# An Antibody Interface on AP-4-A Phosphorylase

An arginine projected from a strand of bacterial AP-4-A phosphorylase, a positive charge in a site otherwise rich in glutamate and aspartate. This surface was the target of an antibody Fv, mutated in successive trials. All structures and binding outcomes were computed, and none was measured.

Target sequence: MNHIWTPWRMKYIQGDAAERACAFCLAAEREDGQENLVFHRGENLFMILNRYPYTSGHMMCVPFLHVSKLDDLTSEARCELMELVAKAVRVLSDVYKPEGFNVGMNLGSVAGAGIADHLHMHIVPRWGGDTSFISILSGTRVVPESLEVTYQKVKEAWERVD

Starting design: VH: EVQLVESGGGLVQPGGSLRLSCAASGYTFSKNYIHWVRQAPGKGLEWIGGIYPKSGKTIFSPKFKGRFTISADTSKNTAYLQMNSLRAEDTAVYYCARSRGALLMNYWGQGTLVTVSS VL: DIQMTQSPSSLSASVGDRVTITCRASSSSKHSVYHWYQQKPGKAPKLLIYSTSYLRSGVPSRFSGSRSGTDFTLTISSLQPEDFATYYCQQYDYSRYIATFGQGTKVEIK

The prefixes H: and L: mark the binder's heavy and light chains, each numbered sequentially, and unprefixed residues belong to the target. Initially, the heavy chain lay over Arg41 and its neighbours, with salt bridges from H:Lys57 to Glu43 and Glu76 and from H:Arg98 to Glu31. The light chain reached Leu65, Asp72 and Thr74.

## The Phe64 patch and the flanking loops

Against the starting design, the H:Arg100Tyr + L:His31Tyr mutant won on predicted affinity. In CDR-H3, the arginine had hydrogen-bonded to the Cys25 backbone and lain against Cys25, Ala28 and Phe64. Tyrosine gave up that bond and covered Ala28, Glu29 and Phe64, a partly nonpolar patch that plausibly suited a ring. In CDR-L1, histidine had only grazed Asp71, whereas tyrosine rested on Asp72 and Thr74. New hydrogen bonds also joined L:Lys30 to Asp71 and L:Ser57 to Glu29. Neither mutation could be credited alone, and both were carried forward.

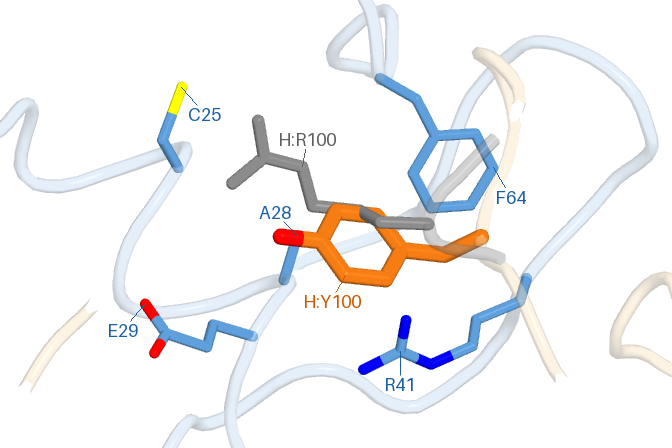
H:Arg100Tyr beside Ala28, Glu29 and Phe64, with the old side chain gray, the new one orange and target residues blue. Here and below, any dashes link polar atoms that lie close in one sampled model; the discussion ignores those that don't recur across predictions.

The H:Tyr52His + L:Val33Asn mutant probably bound less strongly than the running best, according to the prediction. The CDR-H2 tyrosine had hydrogen-bonded to the Arg41 backbone and covered Gly42 and Glu43, but the smaller histidine made no stable contact. In CDR-L1, asparagine only skimmed Leu65 and His66, where valine had packed against Leu65. H:Lys31 also left His40. Lost surface contact seemed the likely cost, and the pair was discarded.

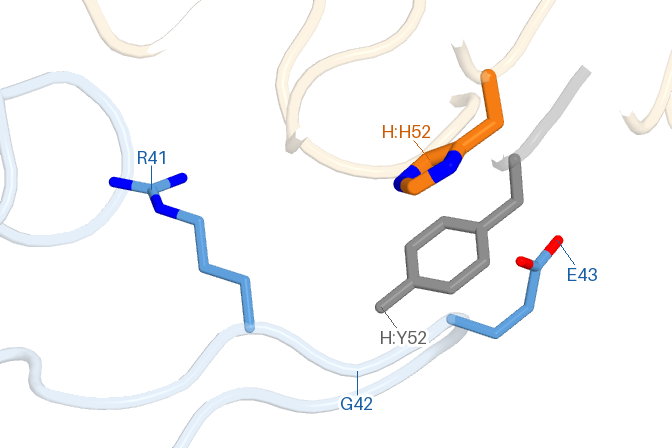
H:Tyr52His beside Arg41, Gly42 and Glu43.

Bearing H:Lys31Arg + H:Asn32Phe + H:Tyr33Leu + H:Tyr107Ser, the binder was predicted to bind far less strongly. In CDR-H1, H:Lys31 had contacted His40 and Arg41 and paired with Glu159, while H:Tyr33 had leaned on Glu43. H:Asn32 and the CDR-H3 residue H:Tyr107 had only brushed Arg41 and Glu31, respectively. The mutant could not be placed reliably on the target, so its contacts offered no explanation, and it was dropped.

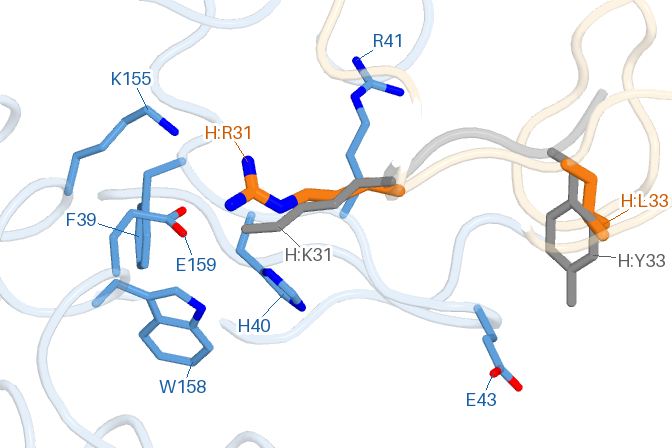
H:Lys31Arg and H:Tyr33Leu laid onto the earlier design's pose, near His40, Arg41, Glu43 and Glu159.

## The His66 loop and the Arg41 strand

Computational scoring placed L:Tyr54Val + L:Tyr94Phe below the running best. In CDR-L2, L:Tyr54 had packed against and hydrogen-bonded to His66, whereas valine met Arg20 instead. In CDR-L3, phenylalanine kept the Leu65 contact but lost both Thr74 and the hydrogen bond to the Asp72 backbone. This suggested a use for the hydroxyl of L:Tyr94, although the mutation was not isolated. Both tyrosines stayed.

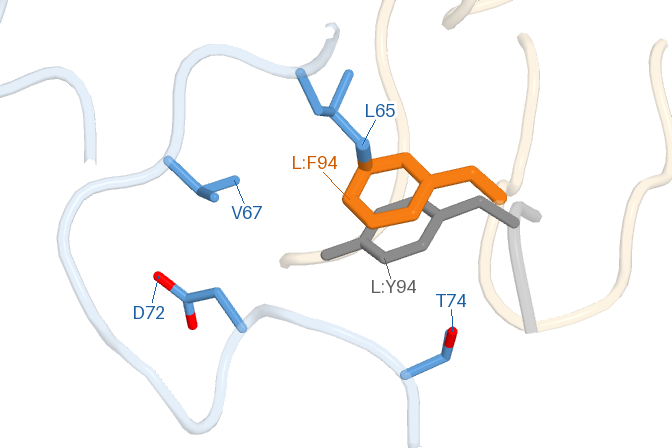
L:Tyr94Phe beside Leu65, Asp72 and Thr74.

Against the running best, H:Asn32Tyr + H:Tyr33Trp + H:Tyr52Trp + L:Tyr54Met won on predicted affinity. Where asparagine had hardly reached Arg41, H:Tyr32 packed against it and formed a hydrogen bond. Tyrosine can offer arginine both a flat face and an oxygen acceptor, which may have helped. H:Trp52 still covered Gly42 and Glu43, without the backbone bond, while H:Trp33 had little contact with Glu43. L:Met54 exchanged His66 for Cys25, a reasonable partner for a nonpolar side chain. Elsewhere, H:Ser55 lost its bond to Glu43, and H:Arg98 no longer sat near the like charge of Arg41. All four mutations were carried forward, their separate contributions unknown.

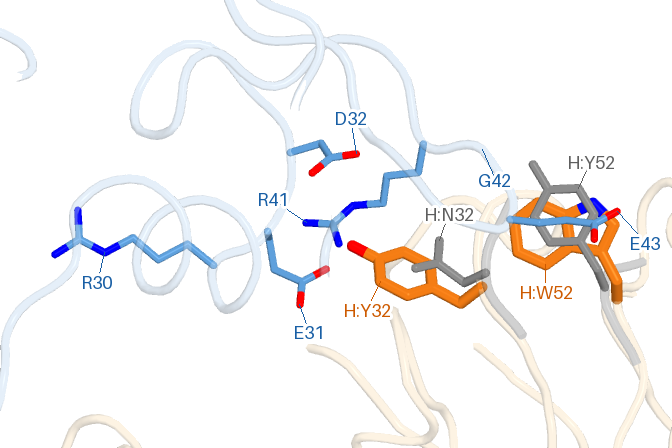
H:Tyr52Trp and H:Asn32Tyr around Arg41, Gly42 and Glu43.

## The acidic residues of the site

The H:Lys57Glu + H:Tyr107His + L:Met54Ser + L:Ser95Leu mutant was expected to bind much less strongly. No dependable pose emerged. Glutamate replaced the CDR-H2 lysine that had bridged Glu43 and Glu76, making charge repulsion a plausible cause. Serine also removed the methionine that had touched Cys25, while H:Tyr107 and L:Ser95 had been marginal contacts of Glu31 and Thr74. None of the four was retained.

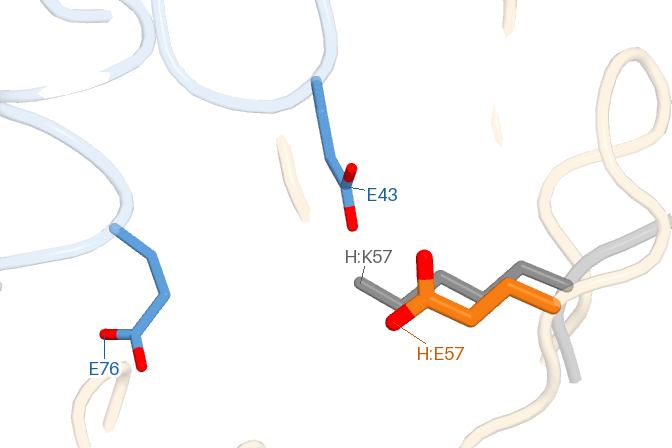
H:Lys57Glu beside Glu43 and Glu76.

With L:Tyr31Val + L:Tyr97His, the binder's modelled hold on the target was far weaker. L:Tyr31 had rested on Thr74, and L:Tyr97, in CDR-L3, had hydrogen-bonded to Glu76. The shorter replacements may have been unable to reach those partners, but the pose was too uncertain to tell. The mutant was set aside.

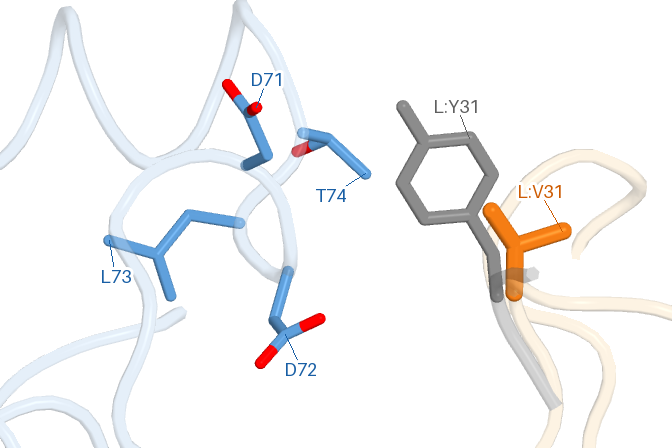
L:Tyr31Val laid onto the earlier design's pose, near Asp71, Asp72 and Thr74.

Scoring put H:Tyr100Glu + L:Val33Pro + L:Arg56Glu + L:Tyr94Trp far below the running best in predicted affinity. Again the placement was unreliable. H:Tyr100 had covered Ala28, Glu29 and Phe64, and L:Arg56 had lightly touched Glu29, so two new carboxylates may have faced that acid. Tryptophan lacked the hydroxyl of L:Tyr94, the partner of the Asp72 backbone, and proline may have distorted CDR-L1 near Leu65. The running best stood.

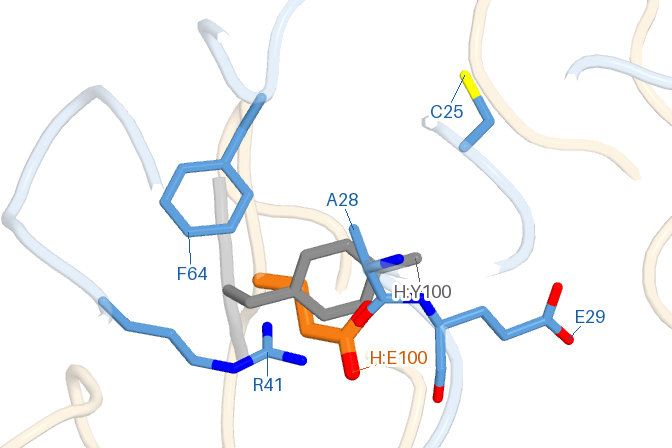
H:Tyr100Glu laid onto the earlier design's pose, near Ala28, Glu29 and Phe64.

## The surface between Arg41 and Phe64

Against the running best, H:Lys31Asn + H:Tyr32Asp + H:Trp52Tyr + L:Met54Phe lost heavily on predicted affinity. H:Asn31 still touched Arg41, H:Asp32 formed a salt bridge with it, and H:Tyr52 regained the bond to its backbone. L:Phe54 left Cys25 for Ala21 and His66. These reasonable contacts did not readily explain the loss. Possibly an exposed salt bridge, which competes with water, was a poor exchange for the ring of H:Tyr32. The mutations were rejected.

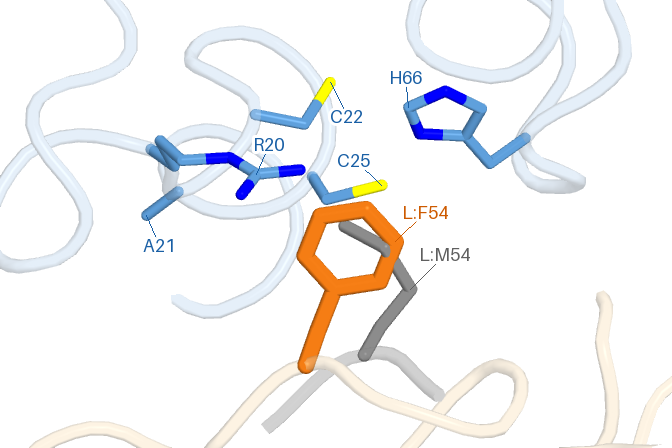
L:Met54Phe near Ala21, Cys25 and His66.

The H:Tyr32Pro + H:Tyr100Leu mutant probably bound far less strongly, as modelled. Proline kept no lasting target contact, and H:Lys31 also came away from Arg41. Leucine touched Glu29 and Arg41 but abandoned Ala28 and Phe64, suggesting that hydrophobicity alone could not replace the ring's reach and shape. Neither change was kept.

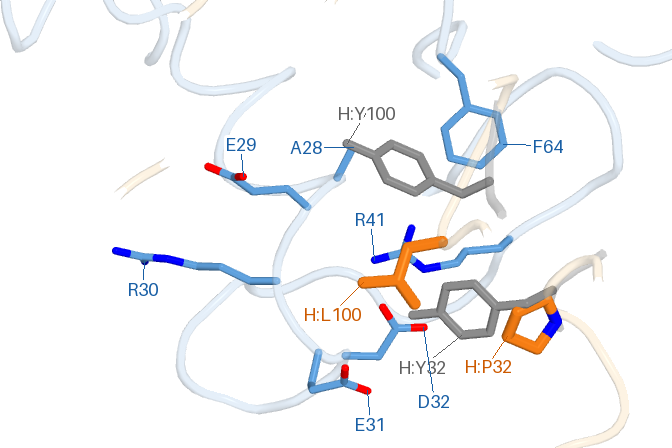
H:Tyr100Leu and H:Tyr32Pro near Ala28, Glu29, Arg41 and Phe64.

Bearing H:Tyr32Asp + H:Trp52Arg + L:Ser57Ala + L:Tyr97Ala, the binder was computed to bind much more weakly. Its pose shifted, and aspartate now scarcely met Arg41. H:Arg52 bonded to the Arg41 backbone but no longer covered Gly42 and Glu43. L:Ala57 lost the backbone bond to Glu29 and only grazed Leu26. Glu76 lost both its hydrogen bond from position L:97 and its salt bridge with H:Lys57. The damage appeared widespread, and the mutant was discarded.

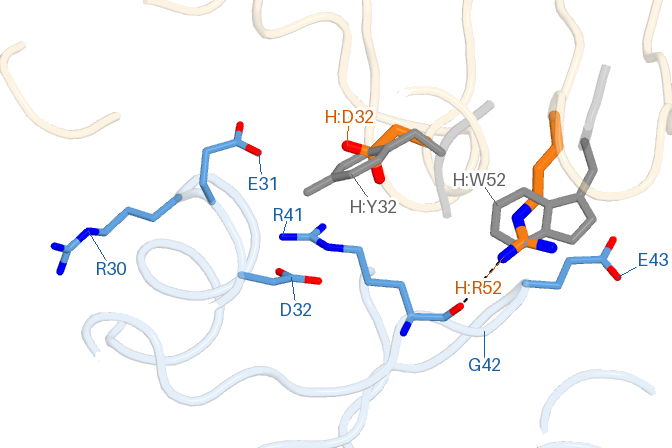
H:Trp52Arg and H:Tyr32Asp around Arg41, Gly42 and Glu43.

Computational scoring placed H:Lys31Asn + H:Tyr100Phe + H:Leu103Gly + L:Arg56Tyr about level with the running best. Phenylalanine preserved the contacts with Ala28, Glu29 and Phe64, implying that the ring mattered more there than the hydroxyl. H:Asn31 loosened the contact with Arg41, and H:103 lacked a stable partner as either residue. L:Tyr56 lay against Glu29, which arginine had only brushed, and L:Tyr50 gained a hydrogen bond to it. Gains and losses may have cancelled, and the running best was unchanged.

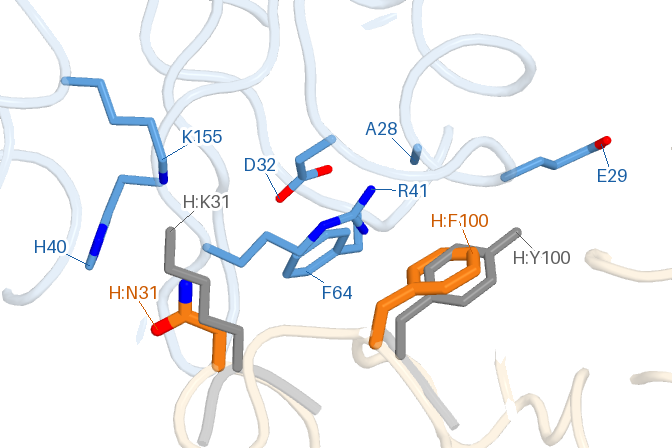
H:Tyr100Phe and H:Lys31Asn near Ala28, Glu29, Arg41 and Phe64.

Against the running best, H:Tyr32Asn + H:Trp33Tyr + H:Trp52Tyr + H:Tyr100Arg lost by a wide margin on predicted affinity. These mutations restored the starting heavy chain. H:Tyr33 returned to Glu43, H:Tyr52 to the Arg41 backbone and H:Arg100 to Cys25, now with a salt bridge to Glu29, while H:Asn32 again hardly reached Arg41. The added polar bonds apparently did not compensate, which supported the four replaced aromatics as a group. They were retained.

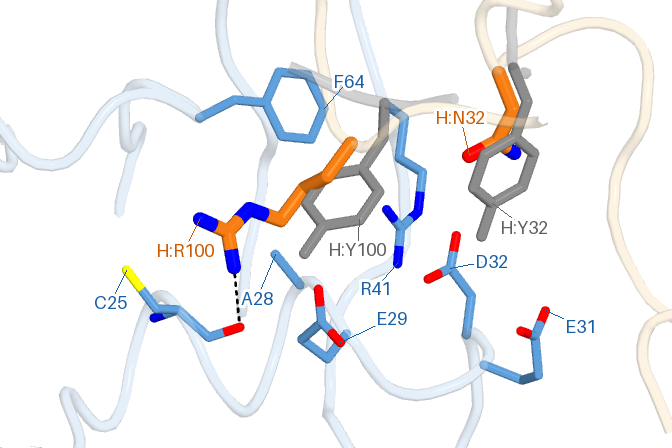
H:Tyr100Arg and H:Tyr32Asn near Cys25, Glu29, Arg41 and Phe64.

The H:Tyr32Asp + H:Tyr100Arg mutant was expected to bind less strongly. Aspartate made only slight contact with Arg41. Arginine left Ala28 and Phe64, bonded to the backbones of Glu29 and Arg30, and paired with Glu31 and Asp32, but also approached the positive charge of Arg41. L:Ser57 lost its bond to Glu29. Once more, salt bridges seemed not to repay the loss of two rings, and the mutant was not adopted.

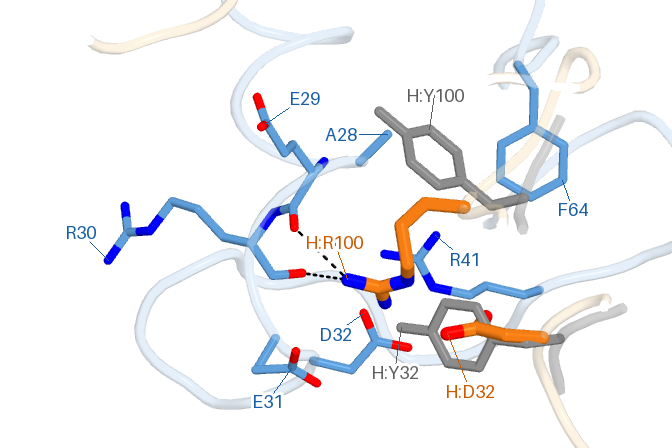
H:Tyr100Arg and H:Tyr32Asp near Glu29, Glu31, Asp32 and Arg41.

## The interface as a whole

The best design overall carried H:Asn32Tyr + H:Tyr33Trp + H:Tyr52Trp + H:Arg100Tyr + L:His31Tyr + L:Tyr54Met. Its interface was confidently modelled, and its predicted binding was far better than at the start.

Final design: VH: EVQLVESGGGLVQPGGSLRLSCAASGYTFSKYWIHWVRQAPGKGLEWIGGIWPKSGKTIFSPKFKGRFTISADTSKNTAYLQMNSLRAEDTAVYYCARSYGALLMNYWGQGTLVTVSS VL: DIQMTQSPSSLSASVGDRVTITCRASSSSKYSVYHWYQQKPGKAPKLLIYSTSMLRSGVPSRFSGSRSGTDFTLTISSLQPEDFATYYCQQYDYSRYIATFGQGTKVEIK

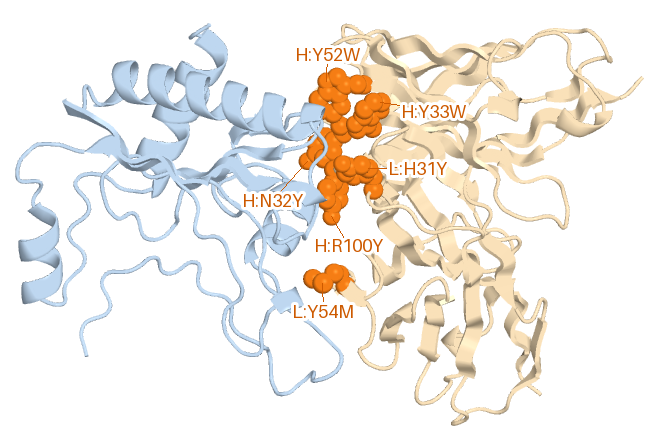
The final complex, with the target pale blue, the binder pale orange and side chains that differ from the start as orange spheres.

Because mutations always came in groups, the preferences at single positions remained inferences. The predictions favored aromatic cover of the site: tyrosine at H:32 against Arg41, a large ring such as tryptophan at H:52 over Gly42 and Glu43, and tyrosine or phenylalanine at H:100 over Ala28, Glu29 and Phe64. On the light chain, they favored tyrosines at L:31 against Thr74, L:94 at Leu65 and the Asp72 backbone, and L:97 at Glu76, with methionine at L:54 accommodated beside Cys25. Positive charge appeared well placed at H:57, between Glu43 and Glu76, and at H:98, beside Glu31. The changes to avoid, on these predictions, were adding carboxylates near the target's acids, shortening the contacting aromatics, and trading the rings at H:32 and H:100 for salt bridges.